# Designing a minibinder for an Acinetobacter DUF1311 protein

The target is a DUF1311 domain-containing protein from Acinetobacter.

Target sequence: MKLKAIFTTLLALTAMNTWALDLDNLTLDDCKDNADILGYMMTIKSQCNLDEESANSEIAEAIFQMSKQCIAQYGETTMGNATRVGIFSTKSELEETGRNATCLRALTDYPELFD

Starting binder: MSFVEKFVEKENLSEEEKKIIKFAYDYLVFVANTYEKEGMSVEEMMKDPSFDKLAFVGVLMHDDDEPKELTDEELENKEKLKKLVLKAFVEKRK

Backbone model:
Amino acid sequence: MKLKAIFTTLLALTAMNTWALDLDNLTLDDCKDNADILGYMMTIKSQCNLDEESANSEIAEAIFQMSKQCIAQYGETTMGNATRVGIFSTKSELEETGRNATCLRALTDYPELFD
Amino acid sequence: MSFVEKFVEKENLSEEEKKIIKFAYDYLVFVANTYEKEGMSVEEMMKDPSFDKLAFVGVLMHDDDEPKELTDEELENKEKLKKLVLKAFVEKRK
Repeated sequence: MKLKAIFTTLLALTAMNTWALDLDNLTLDDCKDNADILGYMMTIKSQCNLDEESANSEIAEAIFQMSKQCIAQYGETTMGNATRVGIFSTKSELEETGRNATCLRALTDYPELFD
Repeated sequence: MSFVEKFVEKENLSEEEKKIIKFAYDYLVFVANTYEKEGMSVEEMMKDPSFDKLAFVGVLMHDDDEPKELTDEELENKEKLKKLVLKAFVEKRK
């Protein structure tokens, strides 16, 4: 539920041309939301054996650009720990529903994230 | 075996540390793609403090345990692993 809201916001930002957006004043909550989806994305890519040589999607690039700004504002330790929360949540889904179901849901719900 | 898997087999690392480096290397490749689109060379990336910090985030991202703050000793070990990830990144691109 929360990941879909974060994803929808990122999708809207990429459609609005993120170059025009002011990223200089992200709140810690914004950065924690970005870290959550970053942790999800990287865990799914790893566990579902998605092709790492593909170019980053527009949304993946937005996530990395926000991550760069968030690290500048709040530091790499804080943002690394926030990302670990997203990773742990995703691994809990893997344990509860199994790898195949988790991977299918990710590709079904977030196709623009995993092109 | 992938390049990074072959790279870590030569190092004296635990199995957990090898998994951390593999995950962090894959993340760093995605980060590097963004830098390349901005026109930065590998040499420029390696001198950039932001790239170094992103590499450090990458080694913090892998965790099978519940989220918790790391001790100073744990952070020093993560710094060692980050340096190995960066070394692998440069070796691949030679």

Every structure and outcome here comes from computer prediction, with nothing measured in a laboratory.

## Helix 2 and the loop after helix 4

Round 1. What happens when the binder takes Y35W in helix 2 and K68R in the loop?

Prediction: The pair is expected to hurt. Binder Y35 originally rests against target K68, while binder K68 grazes target N81 and R84. The variant cannot be placed reliably, and neither replacement can be blamed alone. The starting design remains the parent, the best design so far, on which each round builds.

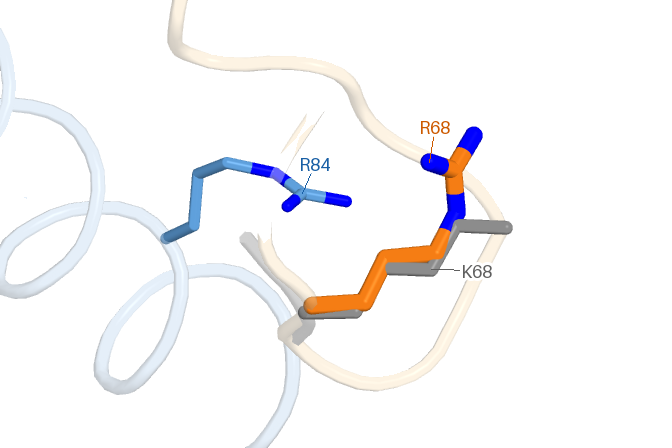
K68R beside target R84, with the old side chain gray, the new one orange and the target blue. These views use one predicted model apiece and draw its polar contacts as dashes; the text follows the consensus of the predictions, so the two can differ.

Round 2. How does K68Q fare alongside L75Y in helix 5?

Prediction: Predicted binding is about the same, so the parent stays. The old side chains only skim the target, L75 at target T77, and neither new one makes lasting contact. Both seem peripheral.

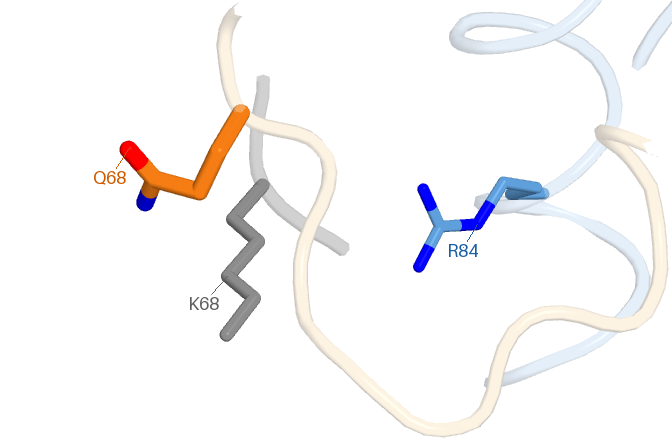
K68Q with target R84.

Round 3. What does the loop replacement L70Y do alone?

Prediction: It makes little difference in silico and is set aside. Tyrosine hydrogen-bonds to target R84, which leucine hardly reached, and the backbone of binder K68 bonds to target N81. However, binder D63 loses its salt bridge to R84, perhaps cancelling the gain.

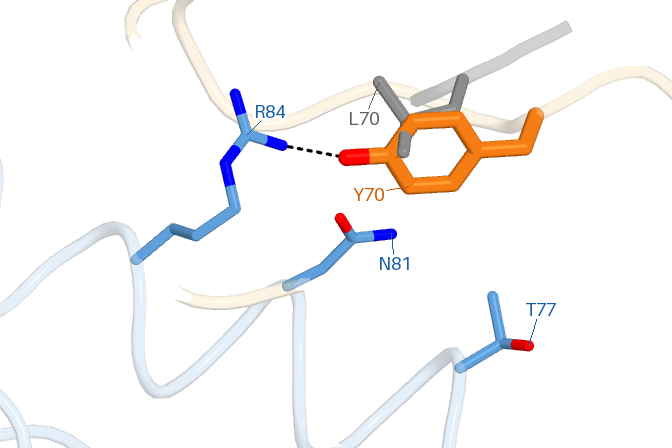
L70Y with target T77, N81 and R84.

## Helices 2 and 4 and the adjoining loop

Round 4. What follows from T34Y in helix 2 with L54G in helix 4?

Prediction: Predicted binding is greatly improved, and this becomes the parent. Threonine made only glancing contacts, whereas tyrosine lies against target E61 and F64 and hydrogen-bonds to the backbone of target A55. Glycine gives up leucine's packing against target K68 and I71. Longer reach at 34, extra room at 54, or both could be responsible.

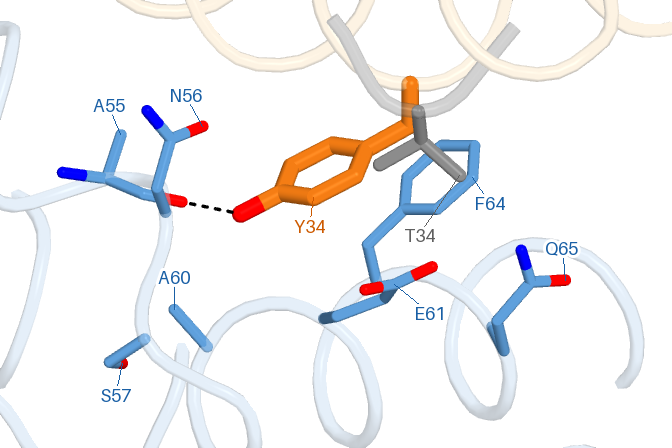
T34Y with target A55, N56, S57, A60, E61, F64 and Q65.

Round 5. What if Y34A trims that side chain to a methyl group?

Prediction: The variant underperforms in silico, so tyrosine stays. Alanine loses the bond to target A55 and the packing on target F64, suggesting that reach matters here.

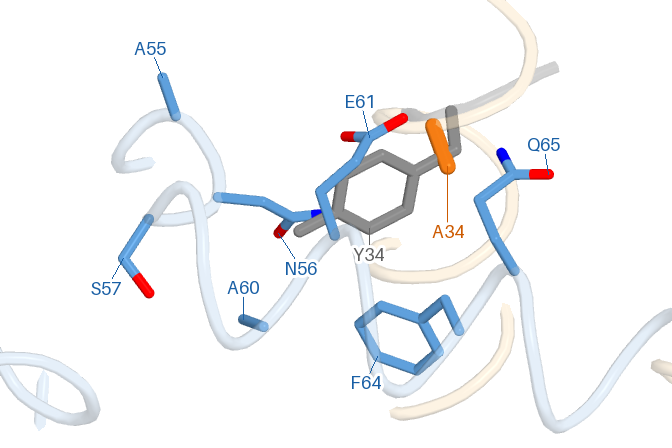
Y34A with target residues including A55, E61 and F64.

Round 6. How does an alanine in the loop, E66A, compare?

Prediction: Modelled binding is essentially unchanged, and the parent is retained. Either side chain sits against target F88, so this contact appears not to need glutamate's charge.

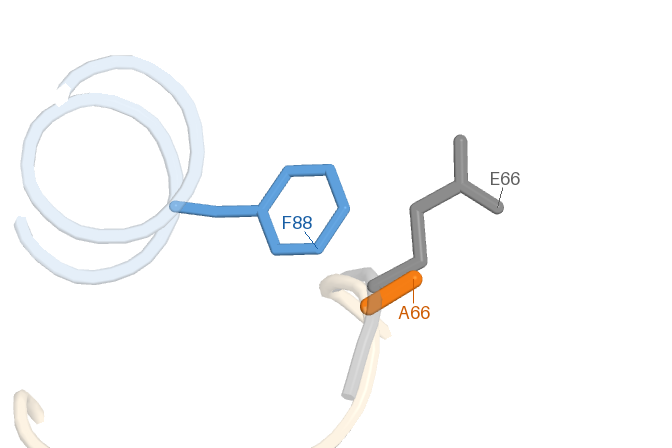
E66A with target F88.

Round 7. What comes of E38K in helix 2 plus M61H in helix 4?

Prediction: Together they are expected to hurt badly and are dropped. In the parent, E38 hydrogen-bonds to target Q65 and forms a salt bridge with target K68, while M61 nestles against target T83 and I87. The variant has no dependable placement. Charge repulsion at 38 and a polar ring at 61 are both plausible causes.

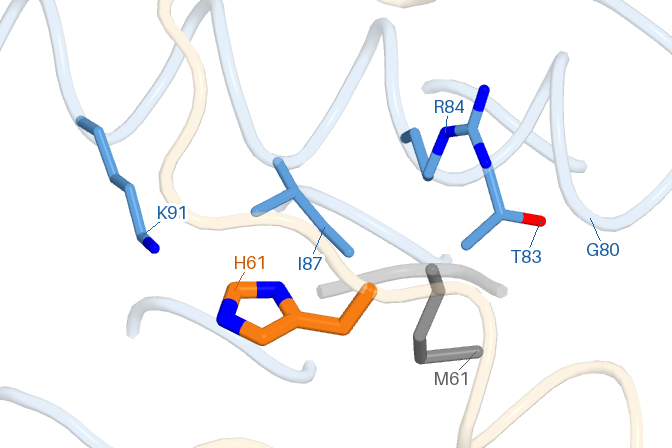
M61H with target G80, T83, R84, I87 and K91.

Round 8. And M61Q by itself?

Prediction: Predicted binding is sharply reduced, so methionine stays. Glutamine is similar in length but only brushes target R84, I87 and K91, and binder F30 and Y34 lose their contacts with target A55. The patch at target T83 and I87 probably prefers a flexible, nonpolar chain to an amide.

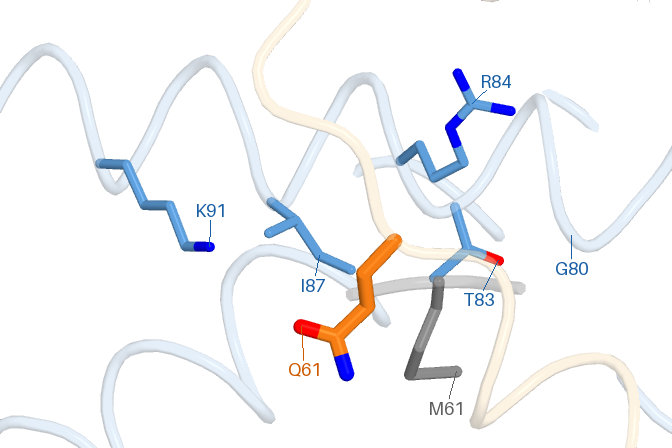
M61Q with target G80, T83, R84, I87 and K91.

Round 9. What about E38L with M61Y?

Prediction: This pair underperforms the parent in silico and is discarded. Leucine cannot keep glutamate's polar links to target Q65 and K68. Tyrosine leaves methionine's patch to lie on target G80 and bond to the backbone of target E76. The binder shifts, gaining hydrogen bonds to target S46 and N49 but losing contacts with target L38 and A55, apparently a poor trade.

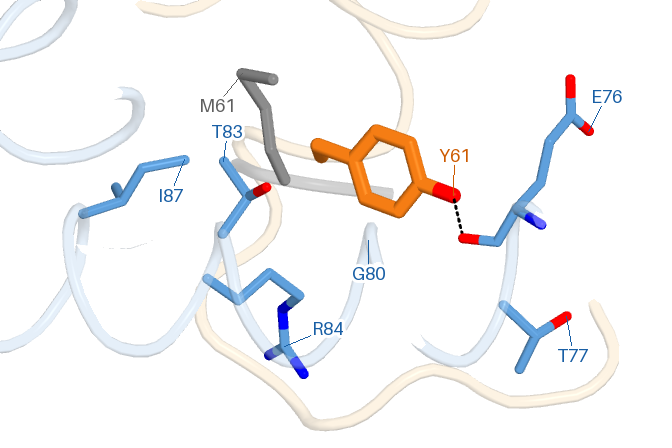
M61Y with target E76, T77, G80, T83, R84 and I87.

Round 10. How does helix 2 respond to F30V and Y35M?

Prediction: Expected binding falls steeply, and neither is kept. The parent's F30 touches target M41, M42, A55 and F64, and its Y35 also meets F64. No trustworthy arrangement emerges for the variant. Removing both rings may leave this largely hydrophobic surface poorly covered.

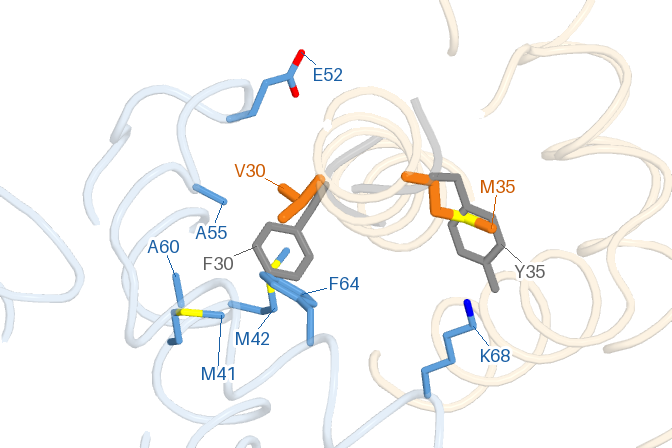
F30V and Y35M with target residues including M41, M42, A55 and F64.

Round 11. What is the effect of Y34Q?

Prediction: It outperforms the parent in silico and takes its place. Glutamine keeps the bond to target A55 and the packing on target F64, both of which alanine lost, but no longer presses on target E61. A ring therefore seems unnecessary, although the contacts do not explain why glutamine does better.

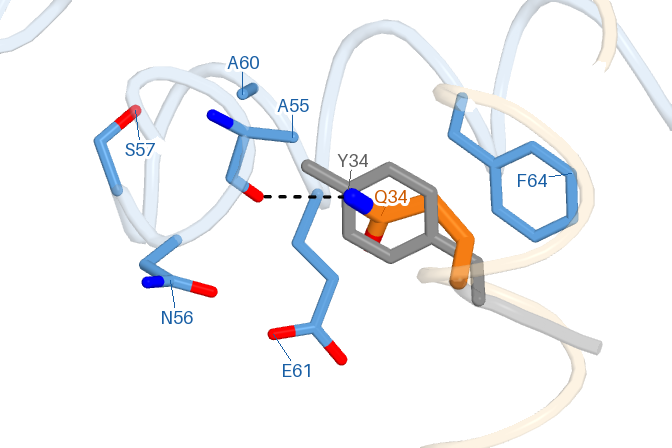
Y34Q with target A55, N56, S57, A60, E61 and F64.

## The loop from position 62 to 70

Round 12. What happens when H62Y accompanies L70Y?

Prediction: The pair is expected to help, and both enter the parent. Where histidine made passing contact, Y62 lies against target I87 and K91 and hydrogen-bonds to K91. Binder Y70 rests on target T77 and bonds to target R84. Tyrosine plausibly suits such mixed surfaces by offering both a ring and a hydroxyl. L70Y alone was neutral, but on an earlier parent, so the credit cannot be cleanly divided.

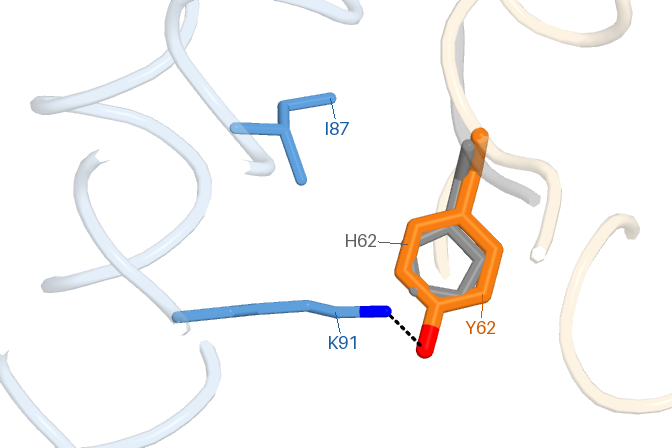
H62Y with target I87 and K91.

Round 13. What does removing a charge with D64A do?

Prediction: Computed binding holds about level, and the parent stands. Aspartate only grazes target F88 and K91 in this parent, and alanine only grazes target R84, so there seems little to lose.

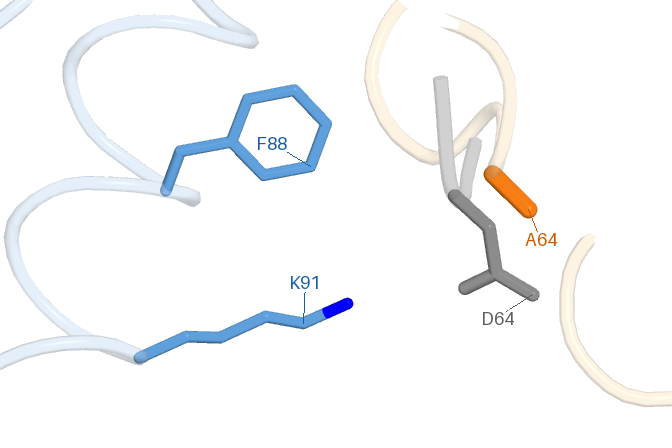
D64A with target F88 and K91.

Round 14. And adding a charge with Y70E?

Prediction: Predicted binding is reduced, so tyrosine remains. Glutamate forms a salt bridge with target R84 but gives up the packing on target T77, while binder E66 loses its backbone bond to R84 and binder P67 leaves target N81. The ring may help seat the loop in a way that a charge pair cannot.

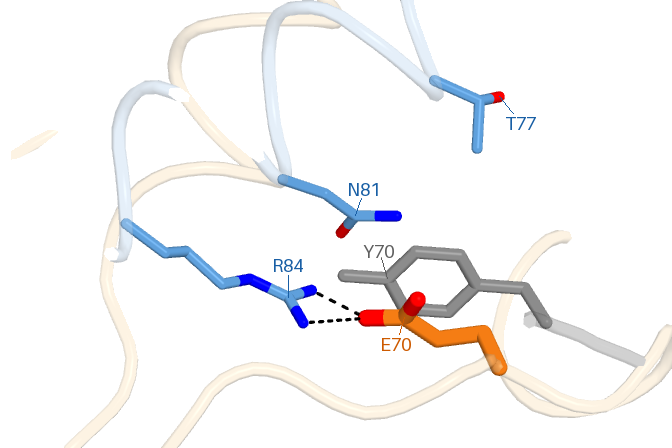
Y70E with target T77, N81 and R84.

Round 15. How does the binder take K68G?

Prediction: It roughly matches the parent in silico and is not adopted. The hydrogen bond to target N81 uses the binder's backbone, which glycine still supplies. Binder Y70 also swaps its bond to target R84 for one to the N81 backbone, hinting that its exact partner is negotiable.

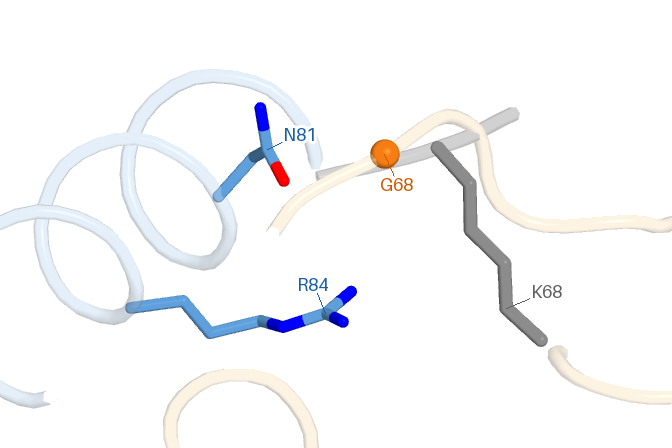
K68G with target N81 and R84.

## The contact faces of helices 2 and 4

Round 16. What do K37R in helix 2 and S50R in helix 4 bring?

Prediction: They are expected to hurt and are left behind. Binder R37 forms a salt bridge with target E61, where lysine merely skimmed target S57, but R50 loses serine's contact with target K68. Binder Y62 also loses its bond to target K91. Arginine may be unwelcome near the target's positive K68, though this round does not isolate it.

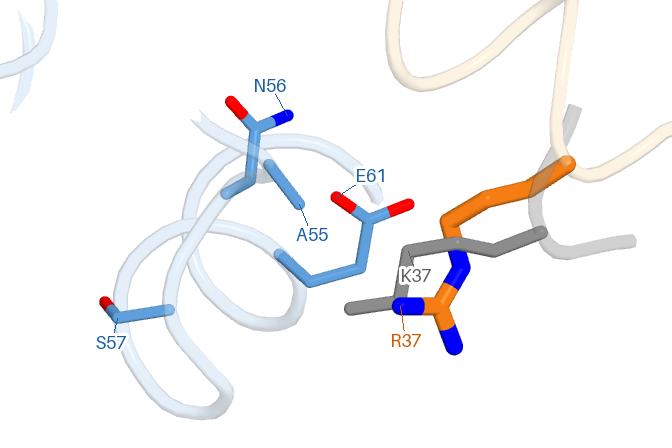
K37R with target A55, N56, S57 and E61.

Round 17. What if helix 4 carries K53I?

Prediction: It underperforms by a wide margin in silico, so lysine stays. Binder K53 lies against target I71 and E76, and the variant cannot be positioned with any certainty. Lysine's long carbon chain and positive tip probably suit this half-greasy, half-acidic spot better than a short, branched hydrocarbon.

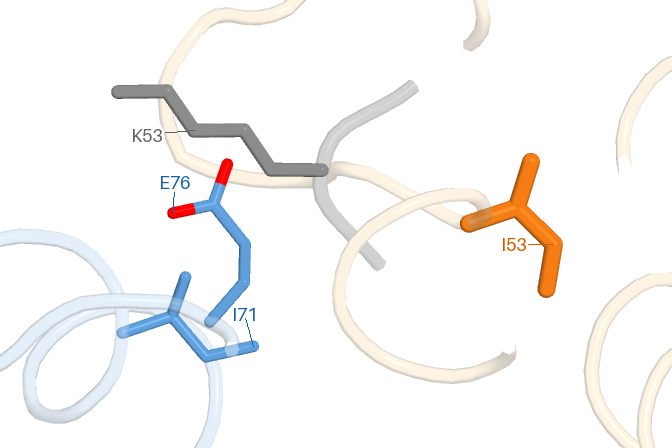
K53I, laid onto the parent's pose, with target I71 and E76.

Round 18. How do G54F and V59T, both in helix 4, fare?

Prediction: Predicted binding is about unchanged, and neither is carried forward. Glycine hardly reaches target I71, whereas phenylalanine contacts target F64, S67, K68 and I71. That gain may be offset as binder F30 loses target M42 and F64, and binder E38 its salt bridge. Position 59 makes no lasting contact either way.

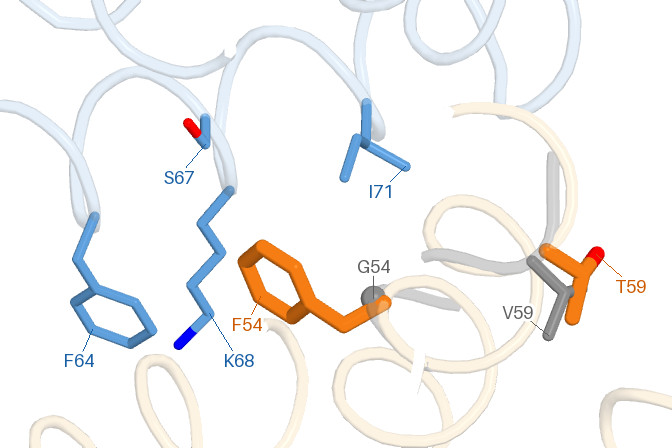
G54F and V59T with target F64, S67, K68 and I71.

Round 19. What results from F30D in helix 2 with M61F in helix 4?

Prediction: The pair is expected to hurt severely, and the parent is kept. Its F30 covers target M41, M42, A60 and F64, and its M61 meets target T83 and I87. The variant yields no reliable complex. A charge on a hydrophobic patch, a rigid ring replacing methionine, or both may be the cause.

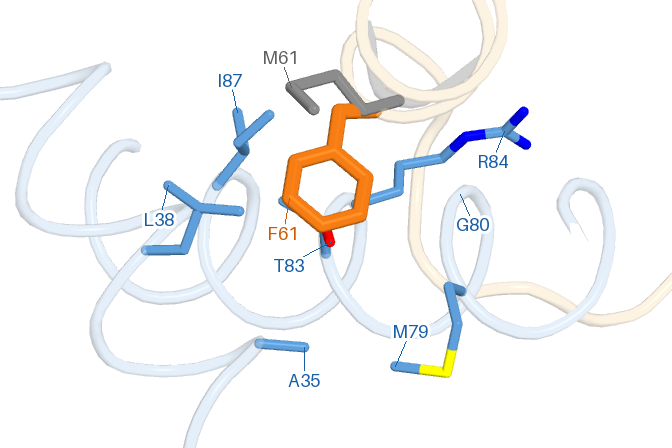
M61F, laid onto the parent's pose, with target residues including L38, M79, T83 and I87.

## What this target wants from a binder

The best design comes from round 12 and carries T34Q, L54G, H62Y and L70Y. It far outperforms the start in silico, and its interface is confidently predicted.

Final binder: MSFVEKFVEKENLSEEEKKIIKFAYDYLVFVANQYEKEGMSVEEMMKDPSFDKGAFVGVLMYDDDEPKEYTDEELENKEKLKKLVLKAFVEKRK

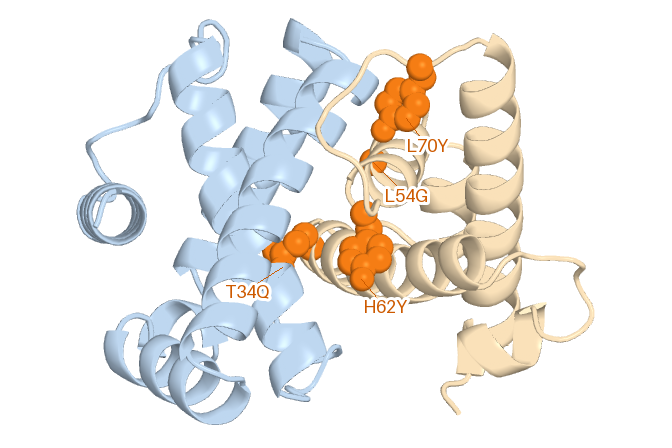
The final complex, with the target pale blue, the binder pale orange and side chains that differ from the start as orange spheres.

The predictions favor nonpolar cover for the target's hydrophobic patches: binder M61 against target T83 and I87, and binder F30 and Y35 around target F64, although those rings were changed only in pairs of replacements. Binder F23, Y27 and V57 also pack against the target but are untested.

Around these patches, the predictions favor side chains that combine packing with a polar end: glutamine at binder position 34, with tyrosine next best, lysine at 53, and tyrosines at 62 and 70. The best design also keeps E38 facing target Q65 and K68. Position 54 accepts glycine or, alongside V59T, phenylalanine, while binder positions 64, 66 and 68 tolerate trimming.

The predictions argue against replacing M61, shrinking position 34 to alanine, putting isoleucine at 53, or exchanging Y70 for glutamate. A new salt bridge or hydrogen bond is no guarantee of better predicted binding, so weigh it against the contacts lost elsewhere.